Mutating a nanobody against an Acetobacteraceae transcriptional regulator

A histidine on a helix, with a leucine and acidic side chains nearby, marked the modelled binding site on the target, a transcriptional regulator from Acetobacteraceae. The binder was a nanobody of 116 residues. Every structure and binding outcome described here was predicted by computation, and none was measured.

Target sequence: MDTERVARAISAAGGVGSLAQRIGITTQAISQWKRIPHLRVHDVAEATGIPLEELRPDLFRGVTVVRPEGEVVR

Starting nanobody: EVQLVESGGGLVQPGRSLTLSCAASGFSSGLKYSGWYRQAPGKQRELVAAISSRIISISDSVKGRFTISRDNAKNSIYLQMNSLRPEDTALYYCAAVARGSDDAYWGQGTQVTVSS

Predicted starting complex, target first:
């Protein structure tokens, strides 16, 4: 479940090294993830193209995402 | 070194407003993503609102009543809470990710109690 979502994000980014580089953290930090951390989900979504609610449905079910100008995203 | 300090919590009557503030210090590269979470007794911590340069996330339970904003010059994040309800009672935490950091940072929390 959560570990599968981490694995999906890694695969979508082209590997753990690529994901780490895109979001600006170490591969060691990612290797310790049991689930995508609350505060990394936006960076991961941007790096992978995976919607926020697919990465962390527990956090983003019932959450509206907008641009700062108020335009709805997802 | 890195510190997030919340303020603005308190006891208020239903229908009133509060503004929470979170002052961030000790960051060398600024903040990437920051937000407010809350935890009521016996419940899991939940997202209230979060802000980055690209998007704002807001819980549907508070949409239309709460507004998040950020002052980059002051490294501060604000949560304007209008039309407060008893179910908004919780410990409110500020959280942030610094640019170039492996870690997320959390404040100690500020209590908001909405009761008549």
């Amino acid at each position: 479940m959560d570990t599968e979502r981490v694995a999906r994000a890694i695969s979508a980014a082209g590997g753990v090294g690529s994901l780490a580089q895109r979001i600006g953290i170490t591969t060691q930090a990612i290797s310790q993830w049991k689930r995508i951390p609350h505060l990394r989900v936006h960076d991961v979504a941007e790096a992978t193209g995976i919607p926020l609610e697919e990465l962390r449905p527990d956090l983003f079910r019932g959450v509206t995402v907008v641009r700062p100008e108020g335009e709805v995203v997802r | 070194e890195v510190q997030l300090v919340e303020s603005g919590g308190g006891l208020v009557q239903p229908g009133r407003s509060l503004t929470l503030s979170c002052a961030a210090s000790g960051f060398s590269s600024g903040l990437k993503y920051s937000g407010w979470y809350r935890q009521a007794p016996g419940k899991q911590r939940e997202l209230v609102a979060a802000i980055s340069s690209r998007i704002i996330s807001i819980s549907d339970s508070v949409k239309g009543r709460f507004t998040i904003s950020r002052d980059n010059a002051k490294n501060s994040i604000y949560l304007q809470m209008n039309s407060l309800r008893p179910e908004d009672t919780a410990l409110y935490y500020c959280a942030a990710v610094a640019r170039g950091s492996d870690d997320a940072y959390w404040g100690q929390g500020t209590q908001v109690t909405v009761s008549s």

Numbering runs sequentially along each chain, without an antibody scheme. At the start, the nanobody's CDR1 faced the target helix bearing L39, H42 and D43, its CDR2 lay along the target strand from V63 to V66, and its CDR3 reached target T26 and R40. Each trial mutated the best nanobody so far, called the template.

1. Y33->F + S53->R changed a CDR1 tyrosine that rested on target L39 and hydrogen-bonded to target H42, and a CDR2 serine that grazed target P68. The double substitution enhanced predicted affinity and became the template. F33 had no stable contact, but binder S52 and the backbone of residues 53 to 55 now hydrogen-bonded to target E46. This network may have outweighed the loss of binder R54's salt bridge to that glutamate, though neither mutation could be credited alone.

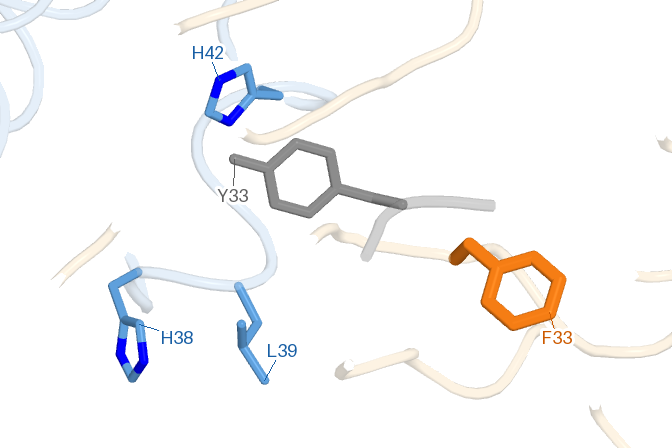
Y33->F beside target H38, L39 and H42, with the old side chain gray, the new one orange and target residues blue. The close-ups each come from a single predicted structure, whose polar contacts are dashed; the text goes by what most predictions agree on, which may be fewer bonds.

2. I55->H replaced a CDR2 isoleucine that lay against target H42 and E46 and bonded to the latter through its backbone. The modelled interaction suffered. Histidine gave up those contacts and touched target V65 instead, suggesting that a polar ring fitted this spot less well than an aliphatic chain.

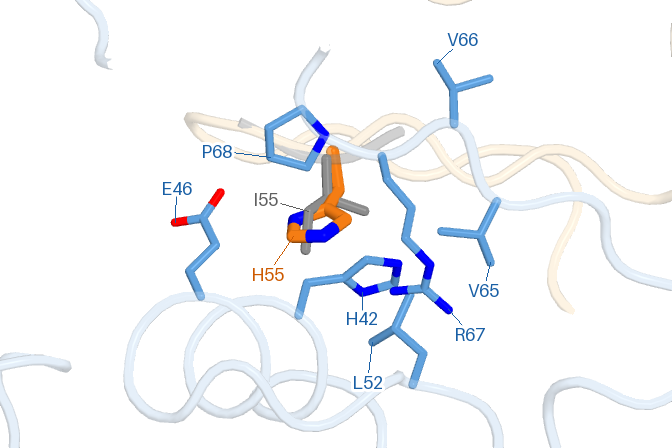
I55->H with target H42, E46 and V65.

3. S52->A + I55->K altered the serine bonded to target E46 and the isoleucine lying on target H42 and E46. Set against the template, the variant was predicted to be a far weaker binder. It could not be placed reliably on the target, so its contacts were unknown. Losing the hydroxyl, adding a charge at a packing position, or both could have been responsible.

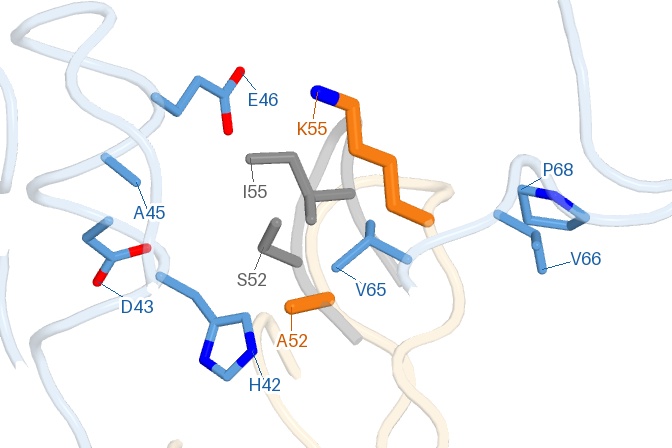
S52->A + I55->K near target H42, D43, E46 and V65.

4. I55->L exchanged the same isoleucine, on target H42 and E46, for its isomer. The variant was computed to bind about as strongly as the template, which was kept. Leucine leaned on target E46 and V65, while the backbone bonds from binder residues 53 and 55 to the glutamate disappeared. Its hydrophobic packing perhaps made up for them.

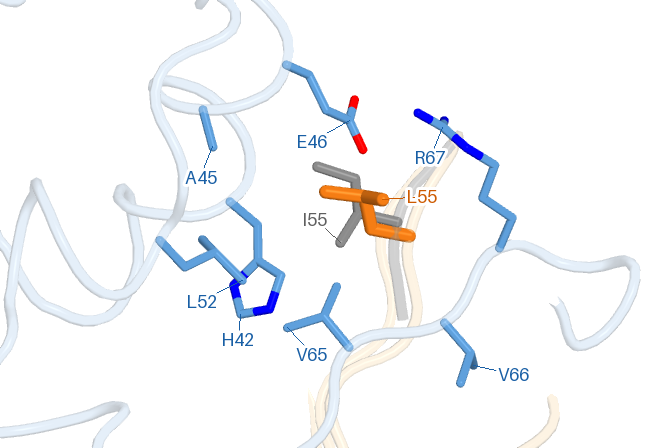
I55->L among target H42, A45, E46 and V65.

5. K32->S shortened a CDR1 lysine that formed a salt bridge with target D43. The mutation rendered the nanobody far more potent in predicted binding and was carried forward. Serine hydrogen-bonded to the same aspartate, binder F33 settled onto target L39 and H42, and binder S52 gained a bond to that histidine. The shorter side chain probably let its neighbours seat more closely, which seemed worth more than the charge pair.

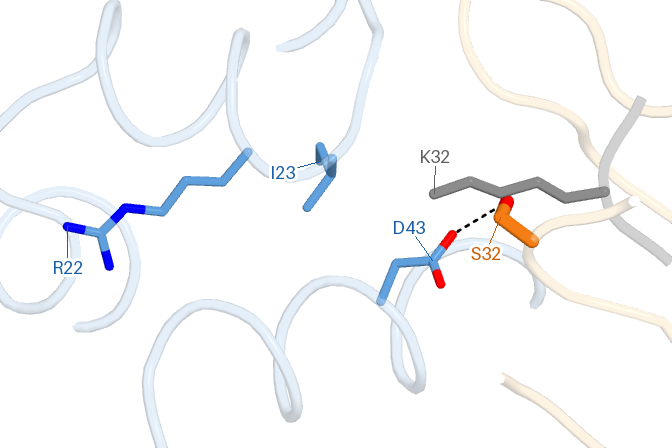
K32->S with target R22, I23 and D43.

6. S57->L replaced a CDR2 serine that hydrogen-bonded to target H42. The substitution greatly reduced predicted affinity. Leucine reached target F60 and V65, but the histidine bond was gone, as were the bonds from binder residues 52 to 54 to target E46. The added bulk likely displaced the loop, trading a polar network for hydrophobic contact.

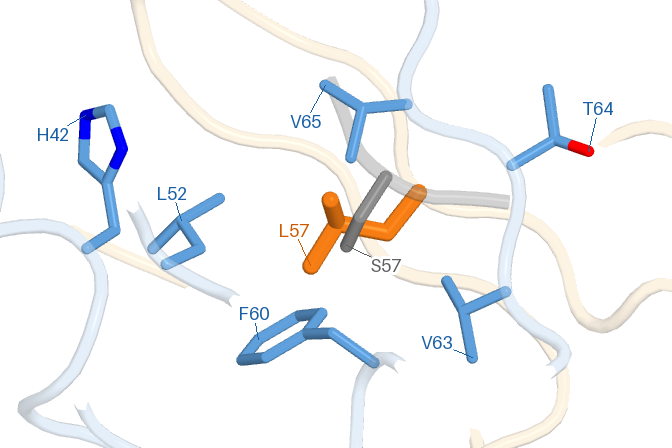
S57->L near target H42, F60 and V65.

7. I56->H changed a CDR2 residue that paired backbone to backbone with target V66 and lay against target V66 and P68. The computed interaction suffered. Histidine kept those contacts, but binder S52 lost its bond to target H42, and binder I58 and D60 lost packing along the target strand. The cost may therefore have been indirect.

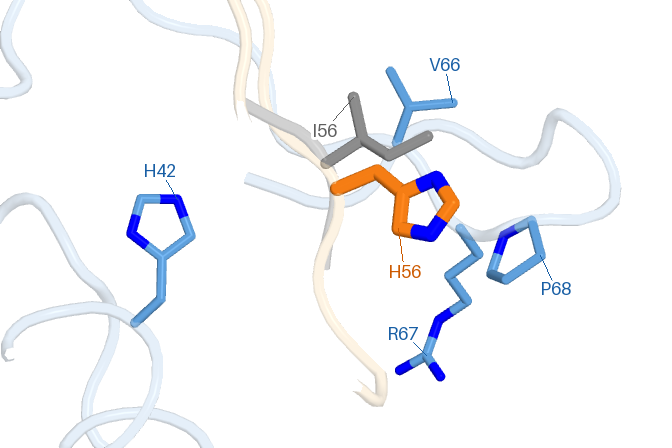
I56->H beside target V66, R67 and P68.

8. R99->L removed a CDR3 arginine that hydrogen-bonded to the backbone of target Q21 and R22 and rested on target G24. Compared with the template, the variant was a far weaker binder in the prediction. Leucine found no lasting partner. Arginine is long and can donate hydrogen bonds to exposed carbonyls, so it probably provided an anchor that a hydrocarbon could not.

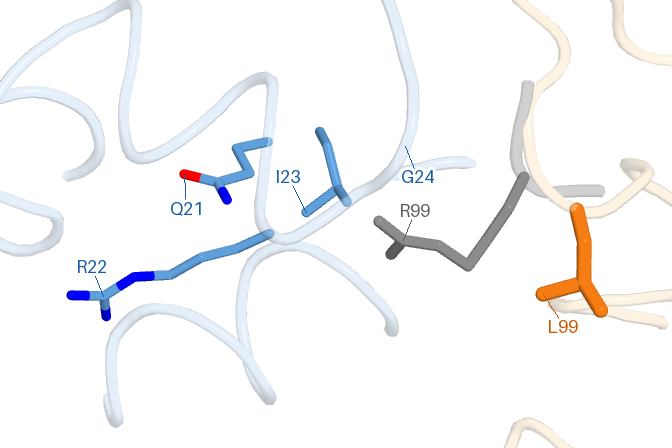
R99->L with target Q21, R22, I23 and G24.

9. F33->Y restored the hydroxyl to the ring lying on target L39 and H42. The variant was expected to bind less strongly than the template. Tyrosine covered the same residues without regaining its original hydrogen bond, and binder R54 came near the like charge of target R67. Burying a hydroxyl with no partner may explain the loss.

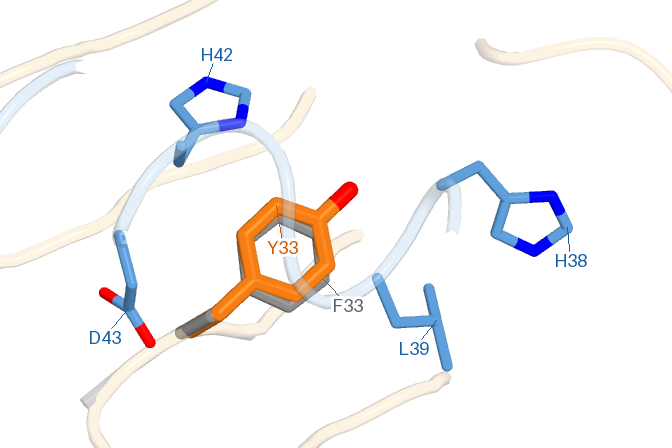
F33->Y beside target L39, H42 and D43.

10. I56->Y put an aromatic ring in place of the isoleucine touching target V66 and P68. This made the nanobody less potent in modelled binding. The backbone pairing survived, but contact with target P68 did not, although binder R53 gained a salt bridge to target E46. As with histidine here, binder S52 lost its bond to target H42 and binder I58 its packing on target T64, hinting at a shifted strand.

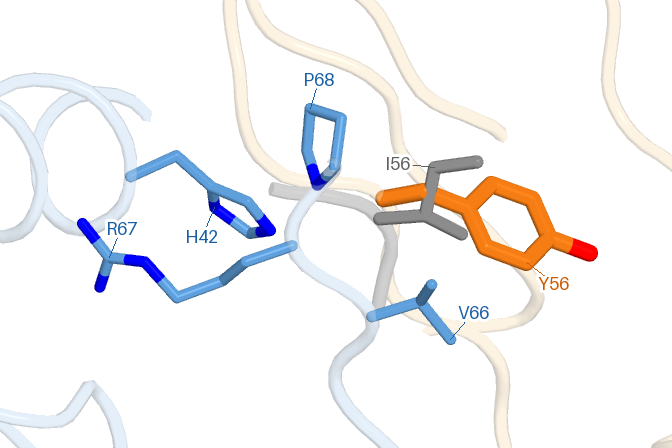
I56->Y near target H42, V66 and P68.

11. S101->K lengthened a CDR3 residue that held target R40 through a backbone hydrogen bond. The substitution was about neutral for predicted affinity and was not kept. Lysine made the same bond, presumably because a main-chain contact asks little of the side chain.

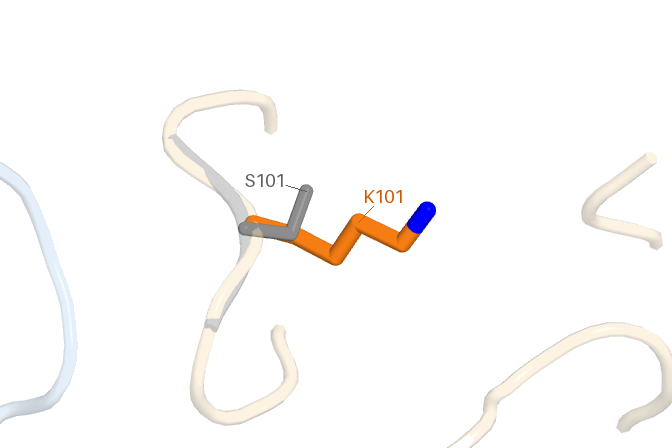
S101->K, with no target residue close enough to be drawn.

12. R54->M took the charge from a CDR2 residue that leaned on target E46 and bonded to it through the backbone. The modelled interaction was essentially unaffected, and arginine stayed in the template. Methionine reproduced both contacts, suggesting that the charge contributed little overall.

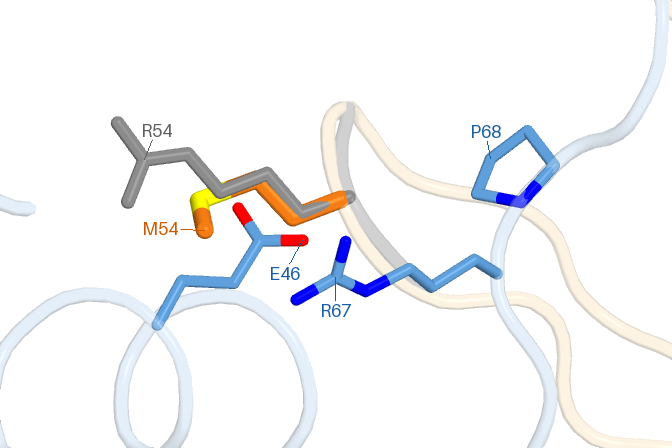
R54->M with target E46, R67 and P68.

13. S29->L changed a CDR1 serine that had no persistent contact with the target. Set against the template, the variant was a stronger predicted binder, and it took the template's place. Leucine made no steady contact either. Elsewhere, target D43 exchanged its bond with binder S32 for one with the backbone of binder F33, and binder A50 and S52 gained packing on target H42 and E46, respectively. CDR1 may have rearranged, but no direct contact explained the gain.

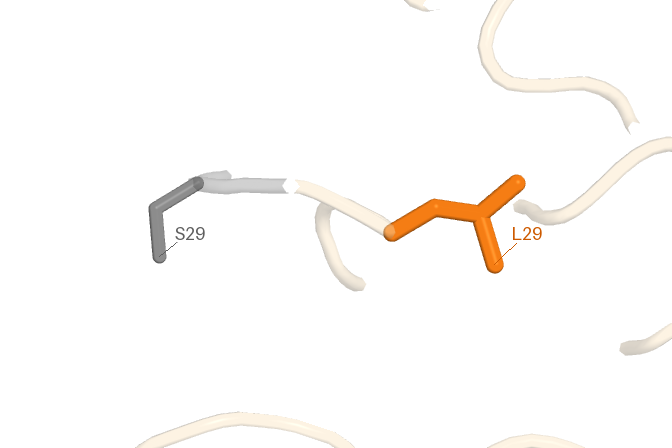
S29->L, with the old binder laid onto the new pose and no target residue close enough to be drawn.

14. S52->Y + D103->N altered the serine bonded to target H42 and E46, and a CDR3 aspartate whose backbone bonded to target R40. The variant was computed to bind less strongly than the template. Asparagine kept the backbone bond. Tyrosine bonded to target D43 and E46 but no longer to the histidine, and binder F33 and R53 lost their backbone bonds to the helix. Crowding by the ring was plausible, though the mutations were not tested separately.

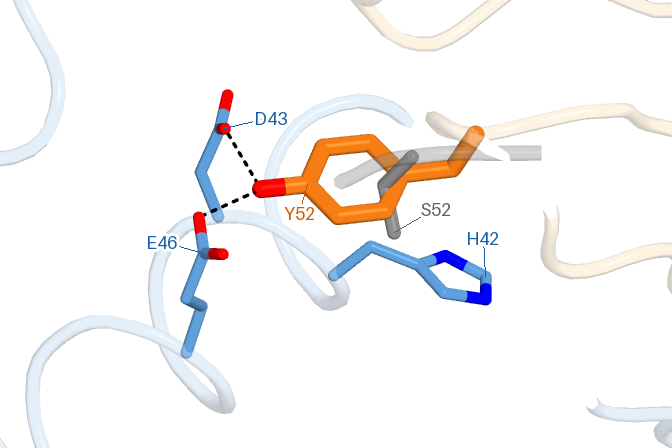
S52->Y beside target H42, D43 and E46.

15. F33->W enlarged the residue that covered target L39 and H42 and bonded through its backbone to target D43. The mutation left the nanobody far less potent in predicted binding. Tryptophan kept the packing and hydrogen-bonded to the histidine, but the backbone bond vanished, and binder A50 and S52 lost their hold on that histidine. Together with the tyrosine result, this suggested a space best filled by an unadorned phenyl ring.

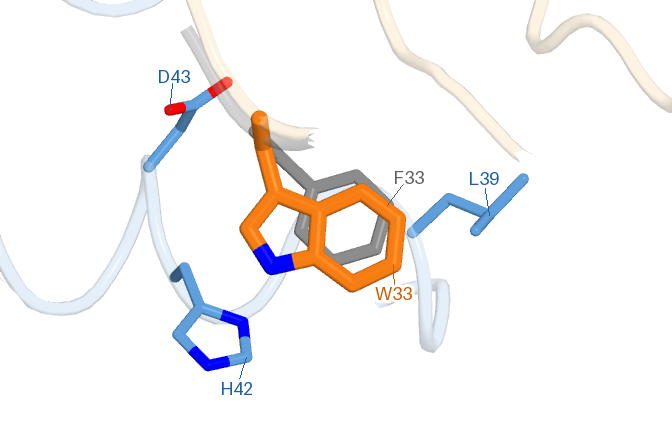
F33->W with target L39, H42 and D43.

16. S57->N + D102->I changed the serine bonded to target H42, and a CDR3 aspartate that bonded to target T26 and R40 and touched target A29. The double substitution sharply reduced predicted affinity. No dependable arrangement of the complex emerged. Asparagine may have been too large, and isoleucine's side chain cannot form hydrogen bonds, but the blame could not be divided.

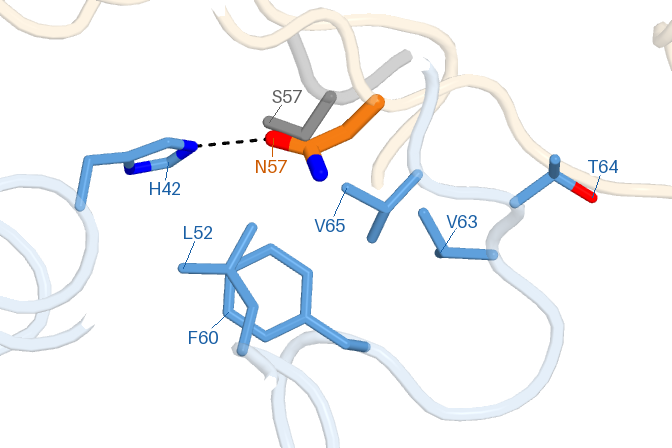
S57->N near target H42, F60, V63 and V65.

17. S52->T added a methyl group to the serine bridging target H42 and E46. The predicted interaction suffered. Threonine still bonded to the glutamate but merely touched the histidine, and binder I55 lost its packing on target H42 and A45. Even a small branch seemed to disturb this close fit.

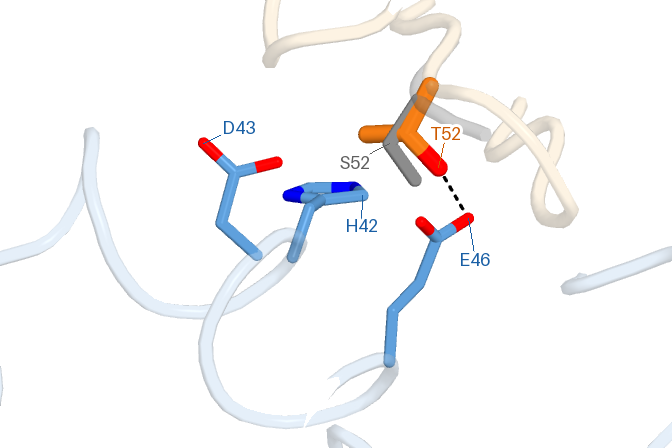
S52->T with target H42, D43 and E46.

18. S57->M swapped the serine bonded to target H42 for a long, flexible side chain. Relative to the template, the variant was modelled as a far weaker binder. Methionine lay against target F60 and V63, but the histidine bond was lost, along with those from binder F33 to target D43 and binder S52 to target E46. As with leucine, hydrophobic contact apparently could not replace a small hydrogen-bonding residue.

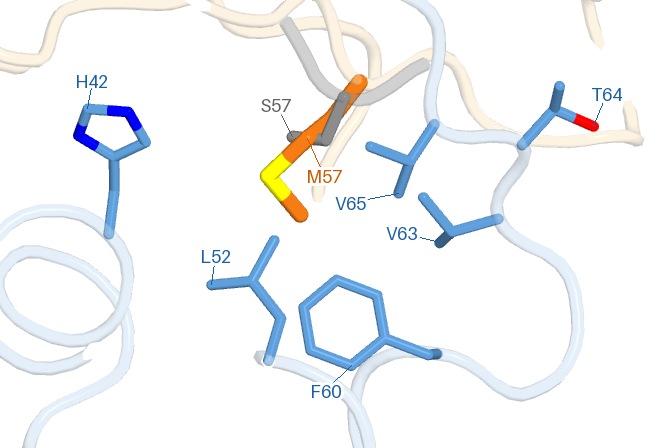
S57->M among target H42, F60 and V63.

19. I56->W replaced the isoleucine that paired with and rested on target V66. The variant was predicted to bind about as strongly as the template and was not adopted. Tryptophan kept the pairing and extended to target P68 and E71. That extra reach may have offset the contacts lost by binder S52 and I58, which histidine and tyrosine here had also disturbed.

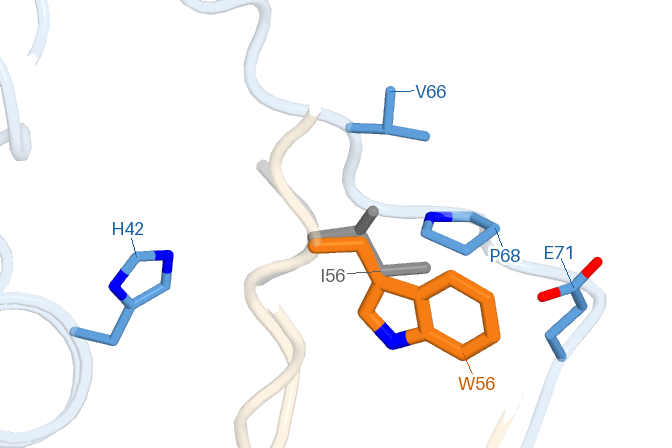
I56->W beside target V66, P68 and E71.

The best design overall came from trial 13 and carried S29->L + K32->S + Y33->F + S53->R. It was predicted to bind far better than the starting nanobody, with a confidently modelled interface.

Final nanobody: EVQLVESGGGLVQPGRSLTLSCAASGFSLGLSFSGWYRQAPGKQRELVAAISRRIISISDSVKGRFTISRDNAKNSIYLQMNSLRPEDTALYYCAAVARGSDDAYWGQGTQVTVSS

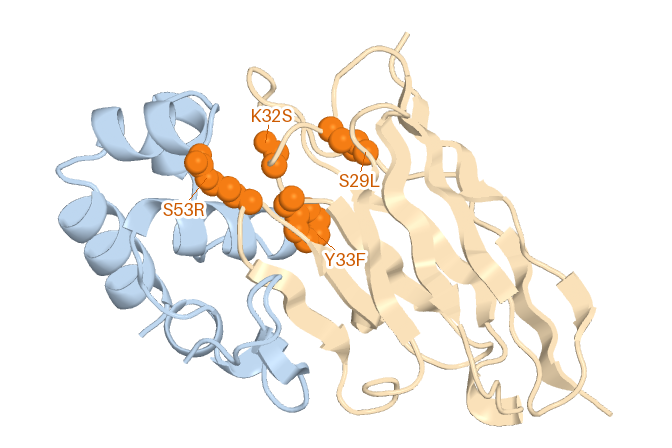
The whole final complex, with the target pale blue, the binder pale orange and the side chains that differ from the start as orange spheres.

The predictions favored a binder that fitted closely around target H42 and E46. That meant serines at binder positions 52 and 57 to hydrogen-bond to the histidine, phenylalanine at 33 to cover it and target L39, and an aliphatic residue at 55, in a loop whose backbone gripped the glutamate. Serine was much preferred to lysine at binder position 32, and leucine at 29 helped without a steady contact.

On either side, the favored designs paired the backbones of binder I56, I58 and D60 with target V66, T64 and G62, and kept binder R99 against the backbone of target Q21 and R22. Binder D102 engaged target T26, though its worth was never isolated. Binder positions 54 and 101 tolerated the changes tried, while nothing tried at 56 surpassed isoleucine. The predictions argued against larger residues at 52 or 57, larger rings at 33, a polar ring at 55 and a hydrophobic replacement at 99, even where such changes brought new contacts.